User: The target is the GTPase-activating protein RacGAP84C-like from Venturia canescens: MASTLDSTKPLGGNIANYVPEKLPYVPPLVTACIKEIELLSEVGMSMYKENGDLAIAKVLVREYRRSKKVPDLKGVDIHTLESTLRLFLASLSEPLIIEEFRDPFVTAALMTDKKKKDAALSEAIILLPAPNLHTLSYLIHHLRFISKLSSTNHYNRLAVVFGRILVAGRSRCLASSLYILHPEDQEEVVQSLLEMDVSYDSFLPFKSQDS

The starting design is a 75-residue minibinder: MSEEEREELERLHREAEELLEELAREGGLPERMEENLRENLRFNYEAFKRDPRSPAFEILERILTALVTFARARR

Predicted starting complex, target first:
């Protein structure tokens, strides 16, 4: 039986269903998890490698989706916060890089010329719906910050962790080409976004100094 | 906003809308992308009119650049 509550999003919903009315359009759970993760992070710590307590993470996501209020994150283990963020994003009815918008990202990620690749990625990002754009930008900024805490390059591992979460897997172009999207393509998109020579703040379409 | 800024805003906005309409007529855009682009163009146009210090003008320029690139890729 489908949900009978017309004003609630009982399960799934896309990212737009969770963003605030005021800019930036980033779900409060996402910002709260990221802020707490960054506060708790330390140089040399391995981020997004181990699962936290998945039972707790599932409860936090379910509470947020039911109430639309960020639960109390104080005292929650850092890896459980990471798991909460991943589970929330994975539970959306569609990933941030939606099927209808995905092909420019994949095409850009497959380019070999770094300058052309970054330009193509920038153009792909700006095409996203504002909730998706803002949340993706906020998330990638976070992942780049976390990666800088380690002496090793974590972009490959983060791309594996977030590829299927962030990028739609099914190709809309099946009728016109045999372009089958493999998990490696999803990972390459995320890898390429992490590697861009750009500040992700530049994709936020508002910079009111008075707000 | 200066008269020059207003004229450039109107030119940029018109050019982007015209290209979007051409792409839409040719069936080159998913319906959801077309709707989103219309909303983004209108949002940033109005945002810049309300506050010329807003980065909305730069965002409009990036949208136009993306539309030009998208149109070239189809041809």
């Amino acid at each position: 039986m489908a949900s009978t509550l017309d004003s609630t999003k009982p399960l799934g919903g896309n990212i737009a269903n969770y963003v605030p009315e005021k800019l930036p359009y980033v779900p409060p759970l996402v910002t709260a998890c990221i802020k707490e993760i960054e506060l708790l992070s330390e140089v040399g710590m391995s981020m997004y490698k181990e699962n936290g307590d998945l039972a707790i993470a599932k409860v936090l996501v379910r509470e947020y989706r039911r109430s639309k209020k960020v639960p109390d994150l104080k005292g929650v283990d850092i890896h459980t916060l990471e798991s909460t963020l991943r589970l929330f994003l994975a539970s959306l009815s569609e990933p941030l890089i939606i099927e209808e918008f995905r092909d420019p990202f994949v095409t850009a990620a497959l380019m070999t010329d770094k300058k052309k690749k970054d330009a193509a990625l920038s153009e792909a990002i700006i095409l996203l719906p504002a909730p998706n754009l803002h949340t993706l930008s906020y998330l990638i900024h976070h992942l780049r910050f976390i990666s800088k805490l380690s002496s090793t390059n974590h972009y490959n591992r983060l791309a594996v962790v977030f590829g299927r979460i962030l990028v739609a897997g099914r190709s809309r172009c099946l009728a016109s080409s045999l372009y089958i999207l493999h998990p490696e393509d999803q990972e390459e998109v995320v890898q390429s976004l992490l590697e861009m020579d750009v500040s992700y703040d530049s994709f936020l379409p508002f910079k009111s100094q008075d707000s | 906003m200066s008269e020059e800024e207003r004229e450039e805003l109107e030119r940029l906005h018109r050019e982007a809308e015209e290209l979007l309409e051409e792409l839409a007529r040719e069936g080159g855009l998913p319906e959801r992308m077309e709707e989103n682009l219309r909303e983004n163009l209108r949002f940033n146009y109005e945002a810049f009119k309300r506050d010329p210090r807003s980065p909305a003008f730069e965002i409009l320029e990036r949208i136009l650049t993306a539309l030009v690139t998208f149109a070239r890729a189809r041809r």

Where does it sit?

Model: Its second and third helices cover a hydrophobic patch around the target's Ile126 and Leu127. Phe101 and the acidic Glu94 and Glu100 flank this target patch on one side, and the stretch from Ser202 to Lys207 on the other. The structures and outcomes here are all predictions, with no affinity measurements behind them.

User: What happens with tyrosine in place of the binder's Arg32 and methionine in place of Asn36?

Model: Predicted affinity is far lower. In the starting design, Arg32 forms salt bridges with the target's Glu94 and Glu100, while Asn36, one turn along helix 2, hydrogen-bonds to the backbone of target Leu127. The mutant has no reliable placement. Losing the charge and the amide could each matter, but their effects cannot be separated here.

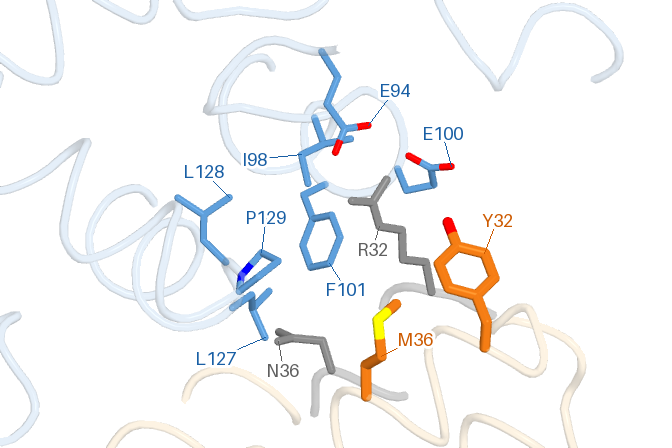
Tyrosine in place of Arg32 and methionine in place of Asn36, overlaid on the earlier pose near target Glu94, Glu100, Phe101 and Leu127, with old side chains gray, new ones orange and target residues blue. In every panel, a dashed line is a polar contact in that particular model; a bond that most other predictions lack is treated as absent in the text.

User: And valine in place of Asn44?

Model: It scores below the starting design. Asn44, on helix 2, has no consistent contact with the target, yet the mutant's position becomes uncertain. The contacts do not explain this, though β-branched valine may suit this part of the helix poorly.

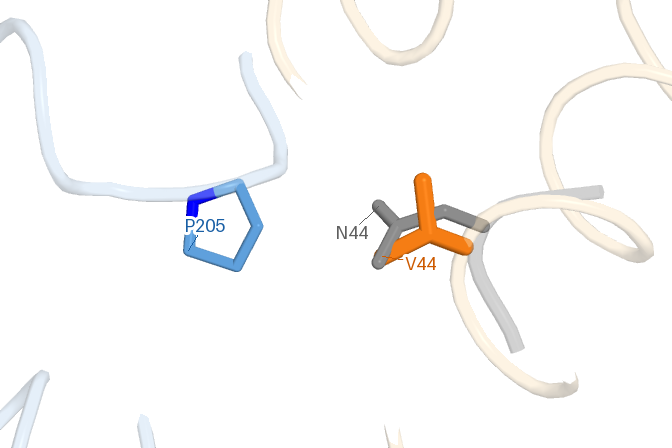
Valine in place of Asn44, overlaid on the earlier pose near target Pro205.

User: What about glutamine in place of Arg53?

Model: Predicted affinity is about unchanged. Neither side chain steadily engages the target from this binder loop, so the charge seems dispensable in this setting. The starting sequence remains the working design.

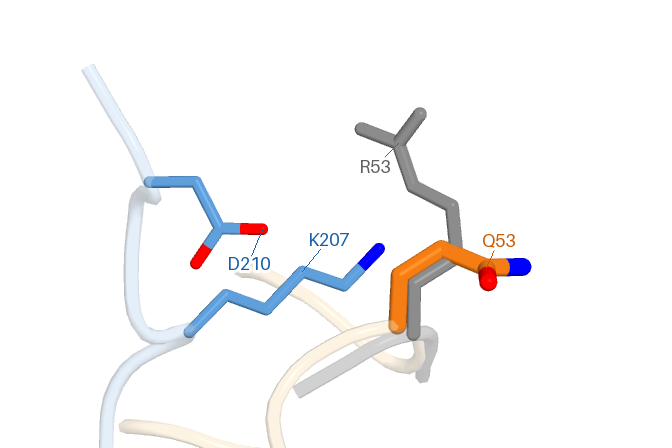
Glutamine in place of Arg53, with target Lys207 and Asp210.

User: How about glutamate in place of Arg53, with leucine in place of Ala66?

Model: The calculation disfavors this mutant. Position 53 stays out of contact, and Leu66 on helix 3 rests against the target's Glu123 and Leu127, as alanine does. Elsewhere, binder Asn40 gains a hydrogen bond to the backbone of target Ile126, but Leu37 leaves target Leu127 and Thr69 loses its hydrogen bond to target Glu123. The added bulk, the reversed charge or both could be responsible.

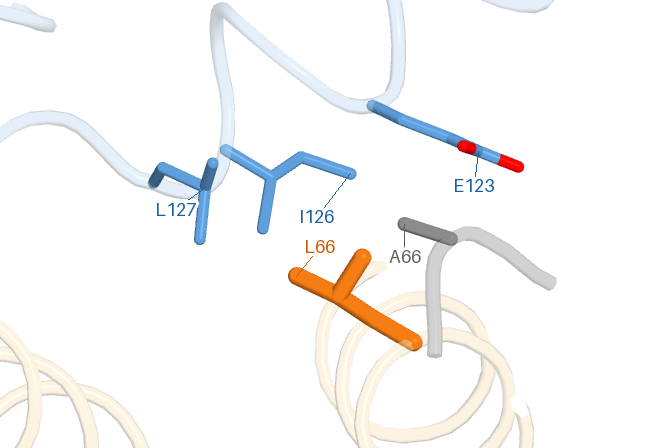
Leucine in place of Ala66, with target Glu123, Ile126 and Leu127.

User: Suppose leucine in place of Ala66 comes with glycine in place of Arg32?

Model: That pair scores far below the working design, and no dependable bound arrangement emerges. Glycine cannot reproduce arginine's salt bridges or its packing against the target's Ile98 and Phe101, and it tends to loosen helices. This is a plausible cause, although the leucine may contribute.

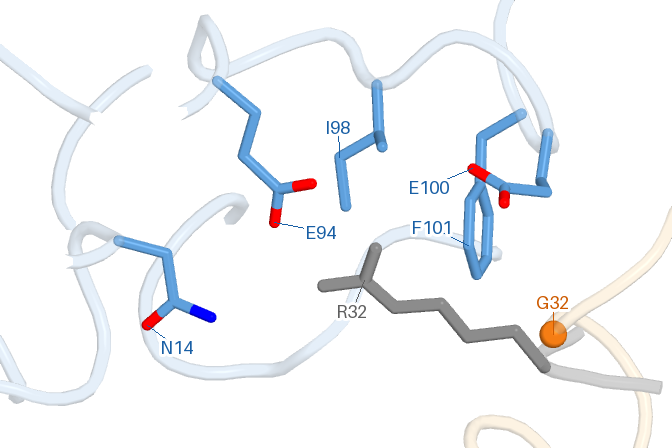
Glycine in place of Arg32, overlaid on the earlier pose near target Glu94, Ile98, Glu100 and Phe101.

User: What do asparagine in place of Arg32 and valine in place of Leu37 do?

Model: They are strongly disfavored, and the docking is again uncertain. Asparagine is short and neutral where arginine reaches the target's glutamates, and valine has less reach than the leucine lying against target Leu127. Every mutant lacking Arg32 so far scores much lower, which suggests it matters, though each carries a second replacement.

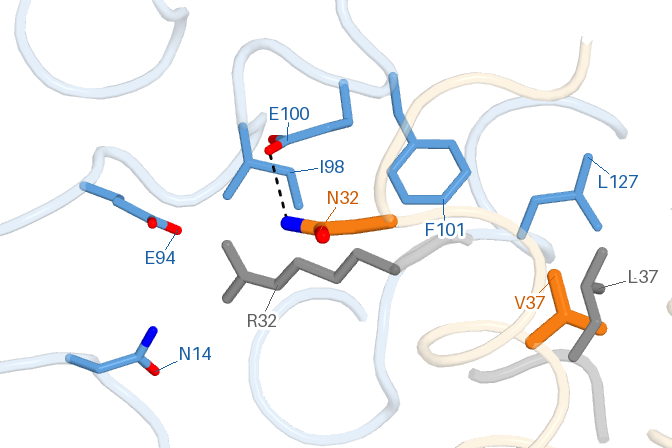
Asparagine in place of Arg32 and valine in place of Leu37, with target Glu94, Glu100, Phe101 and Leu127.

User: And isoleucine in place of Ala56, with methionine in place of Ile59?

Model: Predicted affinity is higher, and this becomes the working design. Both positions are on helix 3. Residue 56 has no steady target contact before or after, while Met59 keeps isoleucine's contact with target Ile126 and also reaches Phe203. The binder shifts, bringing Asn36 against target Leu127 and Leu128, and Leu37 against target Ile126. In exchange, Pro30 leaves target Glu100, and Arg32 leaves target Glu94 and Ile98. Long, flexible methionine may seat the helices better on the hydrophobic patch, but neither replacement is tested alone.

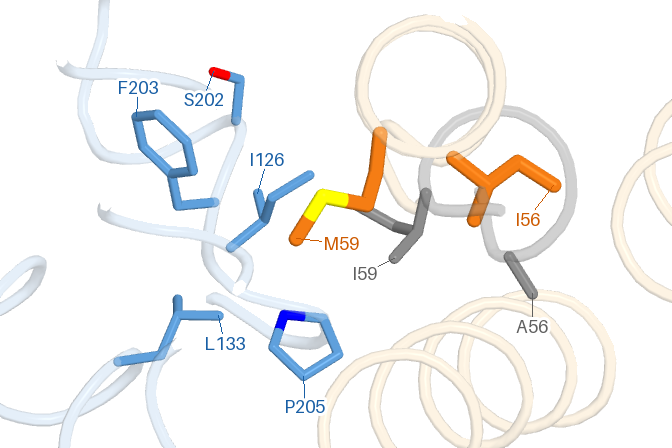
Methionine in place of Ile59 and isoleucine in place of Ala56, with target Ile126, Leu133, Phe203 and Pro205.

User: On this background, how does glutamine in place of Arg53 fare?

Model: It scores far below the working design. Arg53 still has no stable partner on the target, yet the mutant cannot be placed with confidence, so the contacts offer no explanation. A replacement that is neutral in one design need not be neutral in a close relative.

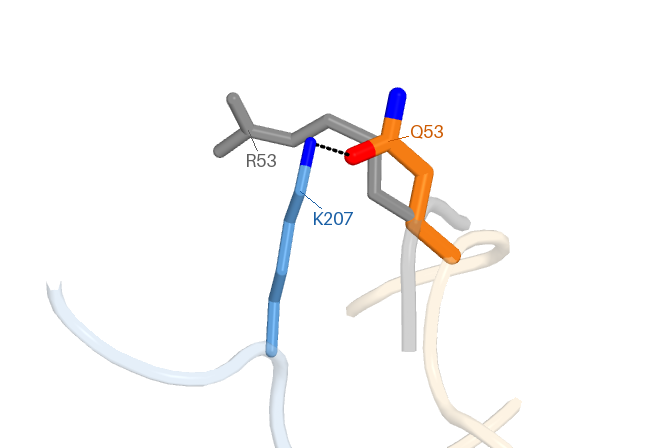
Glutamine in place of Arg53, with target Lys207.

User: What about proline in place of Ile63 and isoleucine in place of Thr69?

Model: Predicted affinity is much lower. Ile63 only grazes the target's Ile126, as Thr69 does its Glu123, and the mutant finds no clear position. Proline lacks the backbone NH that a helix uses for hydrogen bonding, so distortion of helix 3 is a reasonable guess. Isoleucine also removes a hydroxyl beside an acidic target residue.

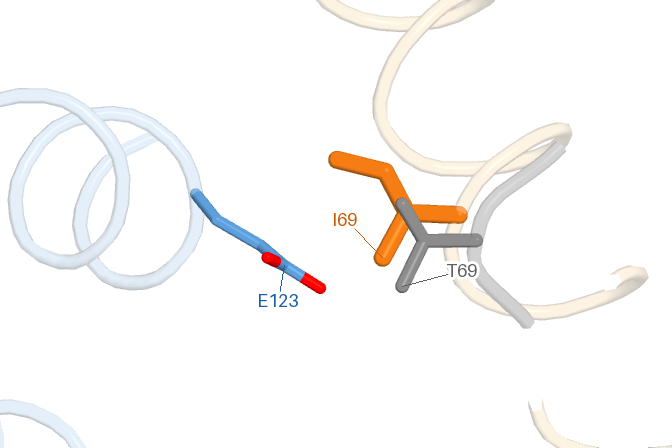
Isoleucine in place of Thr69, overlaid on the earlier pose near target Glu123.

User: And histidine in place of Asn40?

Model: The calculation favors it, and His40 joins the working design. From helix 2, asparagine hydrogen-bonds to the backbone of target Ile126. Histidine keeps that bond, bonds to the backbone of target Leu128 as well, and nestles against the target's Ile126, Ala130 and Leu133, while binder Asn36 gives up its packing against target Leu127. The gain belongs to this single replacement, probably because the ring offers polar nitrogens to exposed backbone and a flat face to nonpolar side chains.

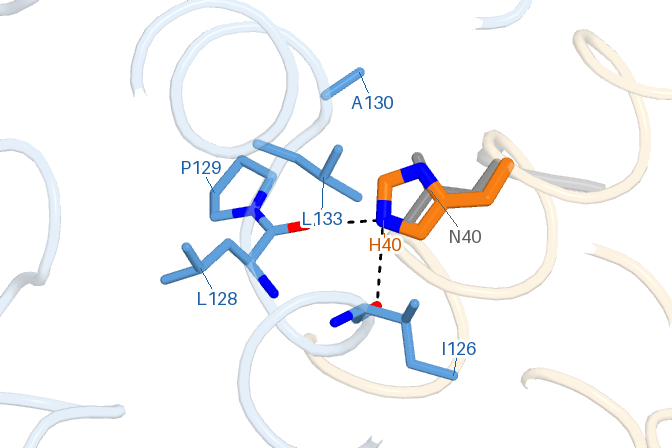
Histidine in place of Asn40, with target Ile126, Leu128, Ala130 and Leu133.

User: What follows from serine in place of Arg62 and alanine in place of Ile63?

Model: This mutant scores far below the working design. Arg62 reaches from helix 3 to hydrogen-bond with the target's Ser122 and Ser202 and lie along its Ile126 and Phe203. Serine keeps none of this. The binder shifts, and although Ala63 settles against target Ile126, Glu39 comes away from target Ala130. Losing arginine's reach seems the likelier cause, but it is not isolated.

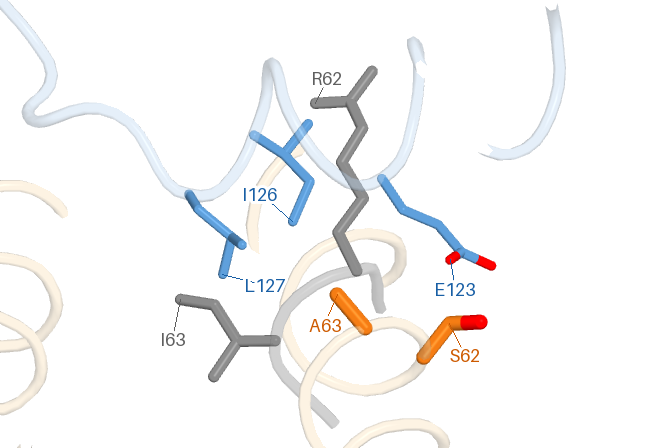
Serine in place of Arg62 and alanine in place of Ile63, with the old binder overlaid on the new pose near target Glu123, Ile126 and Leu127.

User: How does glutamine in place of Asn36 compare?

Model: It is heavily disfavored. Asn36 hydrogen-bonds to the backbone of target Leu127 and sits against the adjoining Leu128 and Pro129. Glutamine loses that bond and touches the target's Leu11, Phe101 and Pro129 in a shifted pose. Arg32 regains its salt bridge to target Glu94, but binder Met33, Leu37 and Glu39 lose their hold on the central patch. One extra methylene apparently puts the amide out of register with the target's backbone.

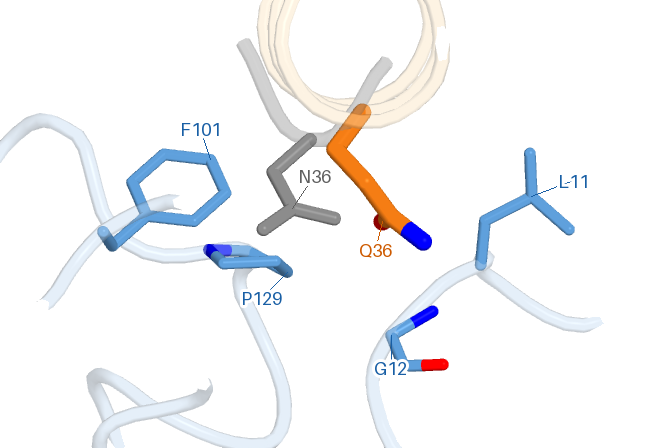
Glutamine in place of Asn36, with the old binder overlaid on the new pose near target Leu11, Phe101 and Pro129.

User: And lysine in place of Arg62, with serine in place of Thr69?

Model: The mutant scores about level with the working design, which is kept. Lysine loses arginine's contacts with target Ser122 and Ile126, but still hydrogen-bonds to Ser202 and leans on Phe203. Serine preserves threonine's hydrogen bond to target Glu123. Among other adjustments, binder Phe43 takes over from Arg50 against target Phe206. A long, basic side chain at 62 thus appears sufficient in this pairing.

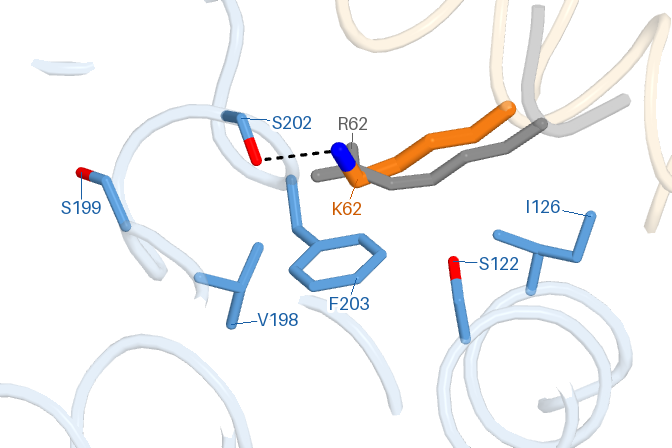
Lysine in place of Arg62, with target Ser122, Ile126, Ser202 and Phe203.

User: What about glycine in place of Leu37 and glutamine in place of Glu46?

Model: Predicted affinity is far lower. Glycine loses leucine's packing against target Ile126, and glutamine loses glutamate's faint contact with target Leu23 and Phe206. Binder Asn36, Glu39 and His40 also shed packing at the center of the site, despite new contacts on its flanks. A gap at 37 and a more flexible helix 2 could explain this, though a role for Gln46 cannot be excluded.

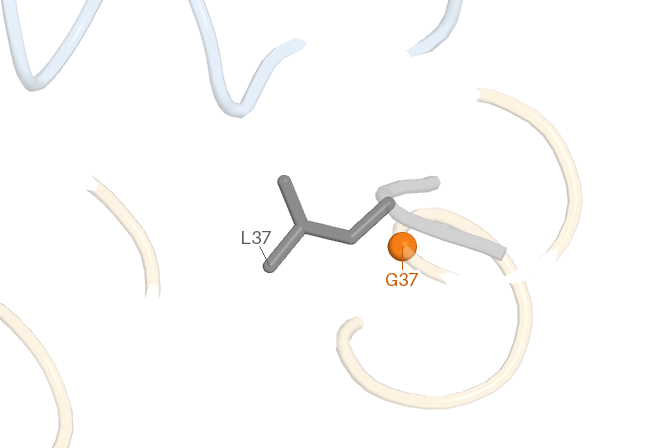
Glycine in place of Leu37, with the old binder overlaid on the new pose and no target residue near enough to draw.

User: And histidine in place of Pro55, with leucine in place of Ala66?

Model: This pair scores above the working design and is carried forward. Pro55 only brushes target Ser202, whereas histidine rests on both Asp201 and Ser202. Leu66 turns alanine's marginal contact with target Glu123 and Ile126 into steady packing, and binder Arg53 now meets target Lys207. Larger side chains seem to close gaps along helix 3. Leu66 also appears in disfavored mutants with other partners and an earlier background, so its own contribution is uncertain.

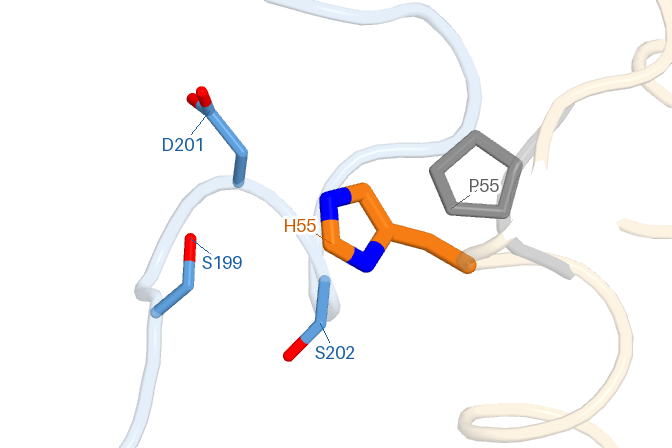
Histidine in place of Pro55, with target Ser199, Asp201 and Ser202.

User: Which design comes out best overall?

Model: It is the current working design: MSEEEREELERLHREAEELLEELAREGGLPERMEENLREHLRFNYEAFKRDPRSHIFEMLERILTLLVTFARARR

It carries His40, His55, Ile56, Met59 and Leu66. Its predicted affinity is far higher than the starting design's, and its interface is modelled with confidence.

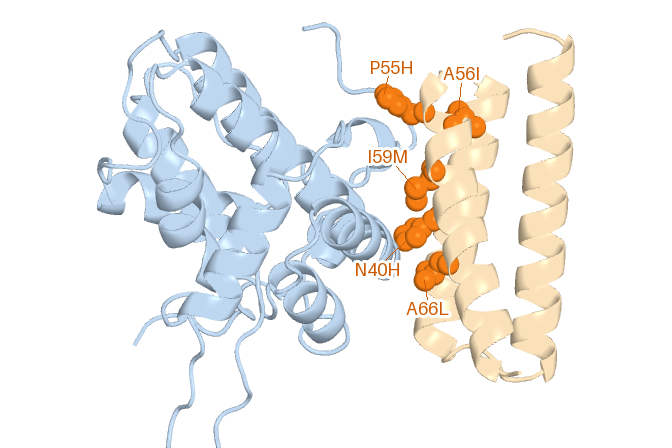
The whole final complex, with the target pale blue, the binder pale orange and side chains that differ from the start as orange spheres.

User: What does this target want from a binder?

Model: The predictions favor nonpolar cover over the target's Ile126 and Leu127, supplied by binder Met33, Leu37, Met59 and Leu66, combined with hydrogen bonds to the nearby target backbone. Those bonds come from a short amide at 36 and a histidine at 40, the interface preferences best supported by single replacements.

Around that center, they favor long, basic side chains: arginine at 32 for target Glu100 and Phe101, and arginine or lysine at 62 for target Ser202 and Phe203. At the rim, binder Phe43 meets target Leu23 and Tyr25, and His55 meets target Asp201 and Ser202.

The calculation disfavors lengthening Asn36, as well as mutants that remove Arg32, cut 37 or 62 down to small residues, or put glycine or proline within the contacting helices. Binder Asn44 and Arg53 also call for caution, since replacing a residue with no steady target contact can still lower predicted affinity.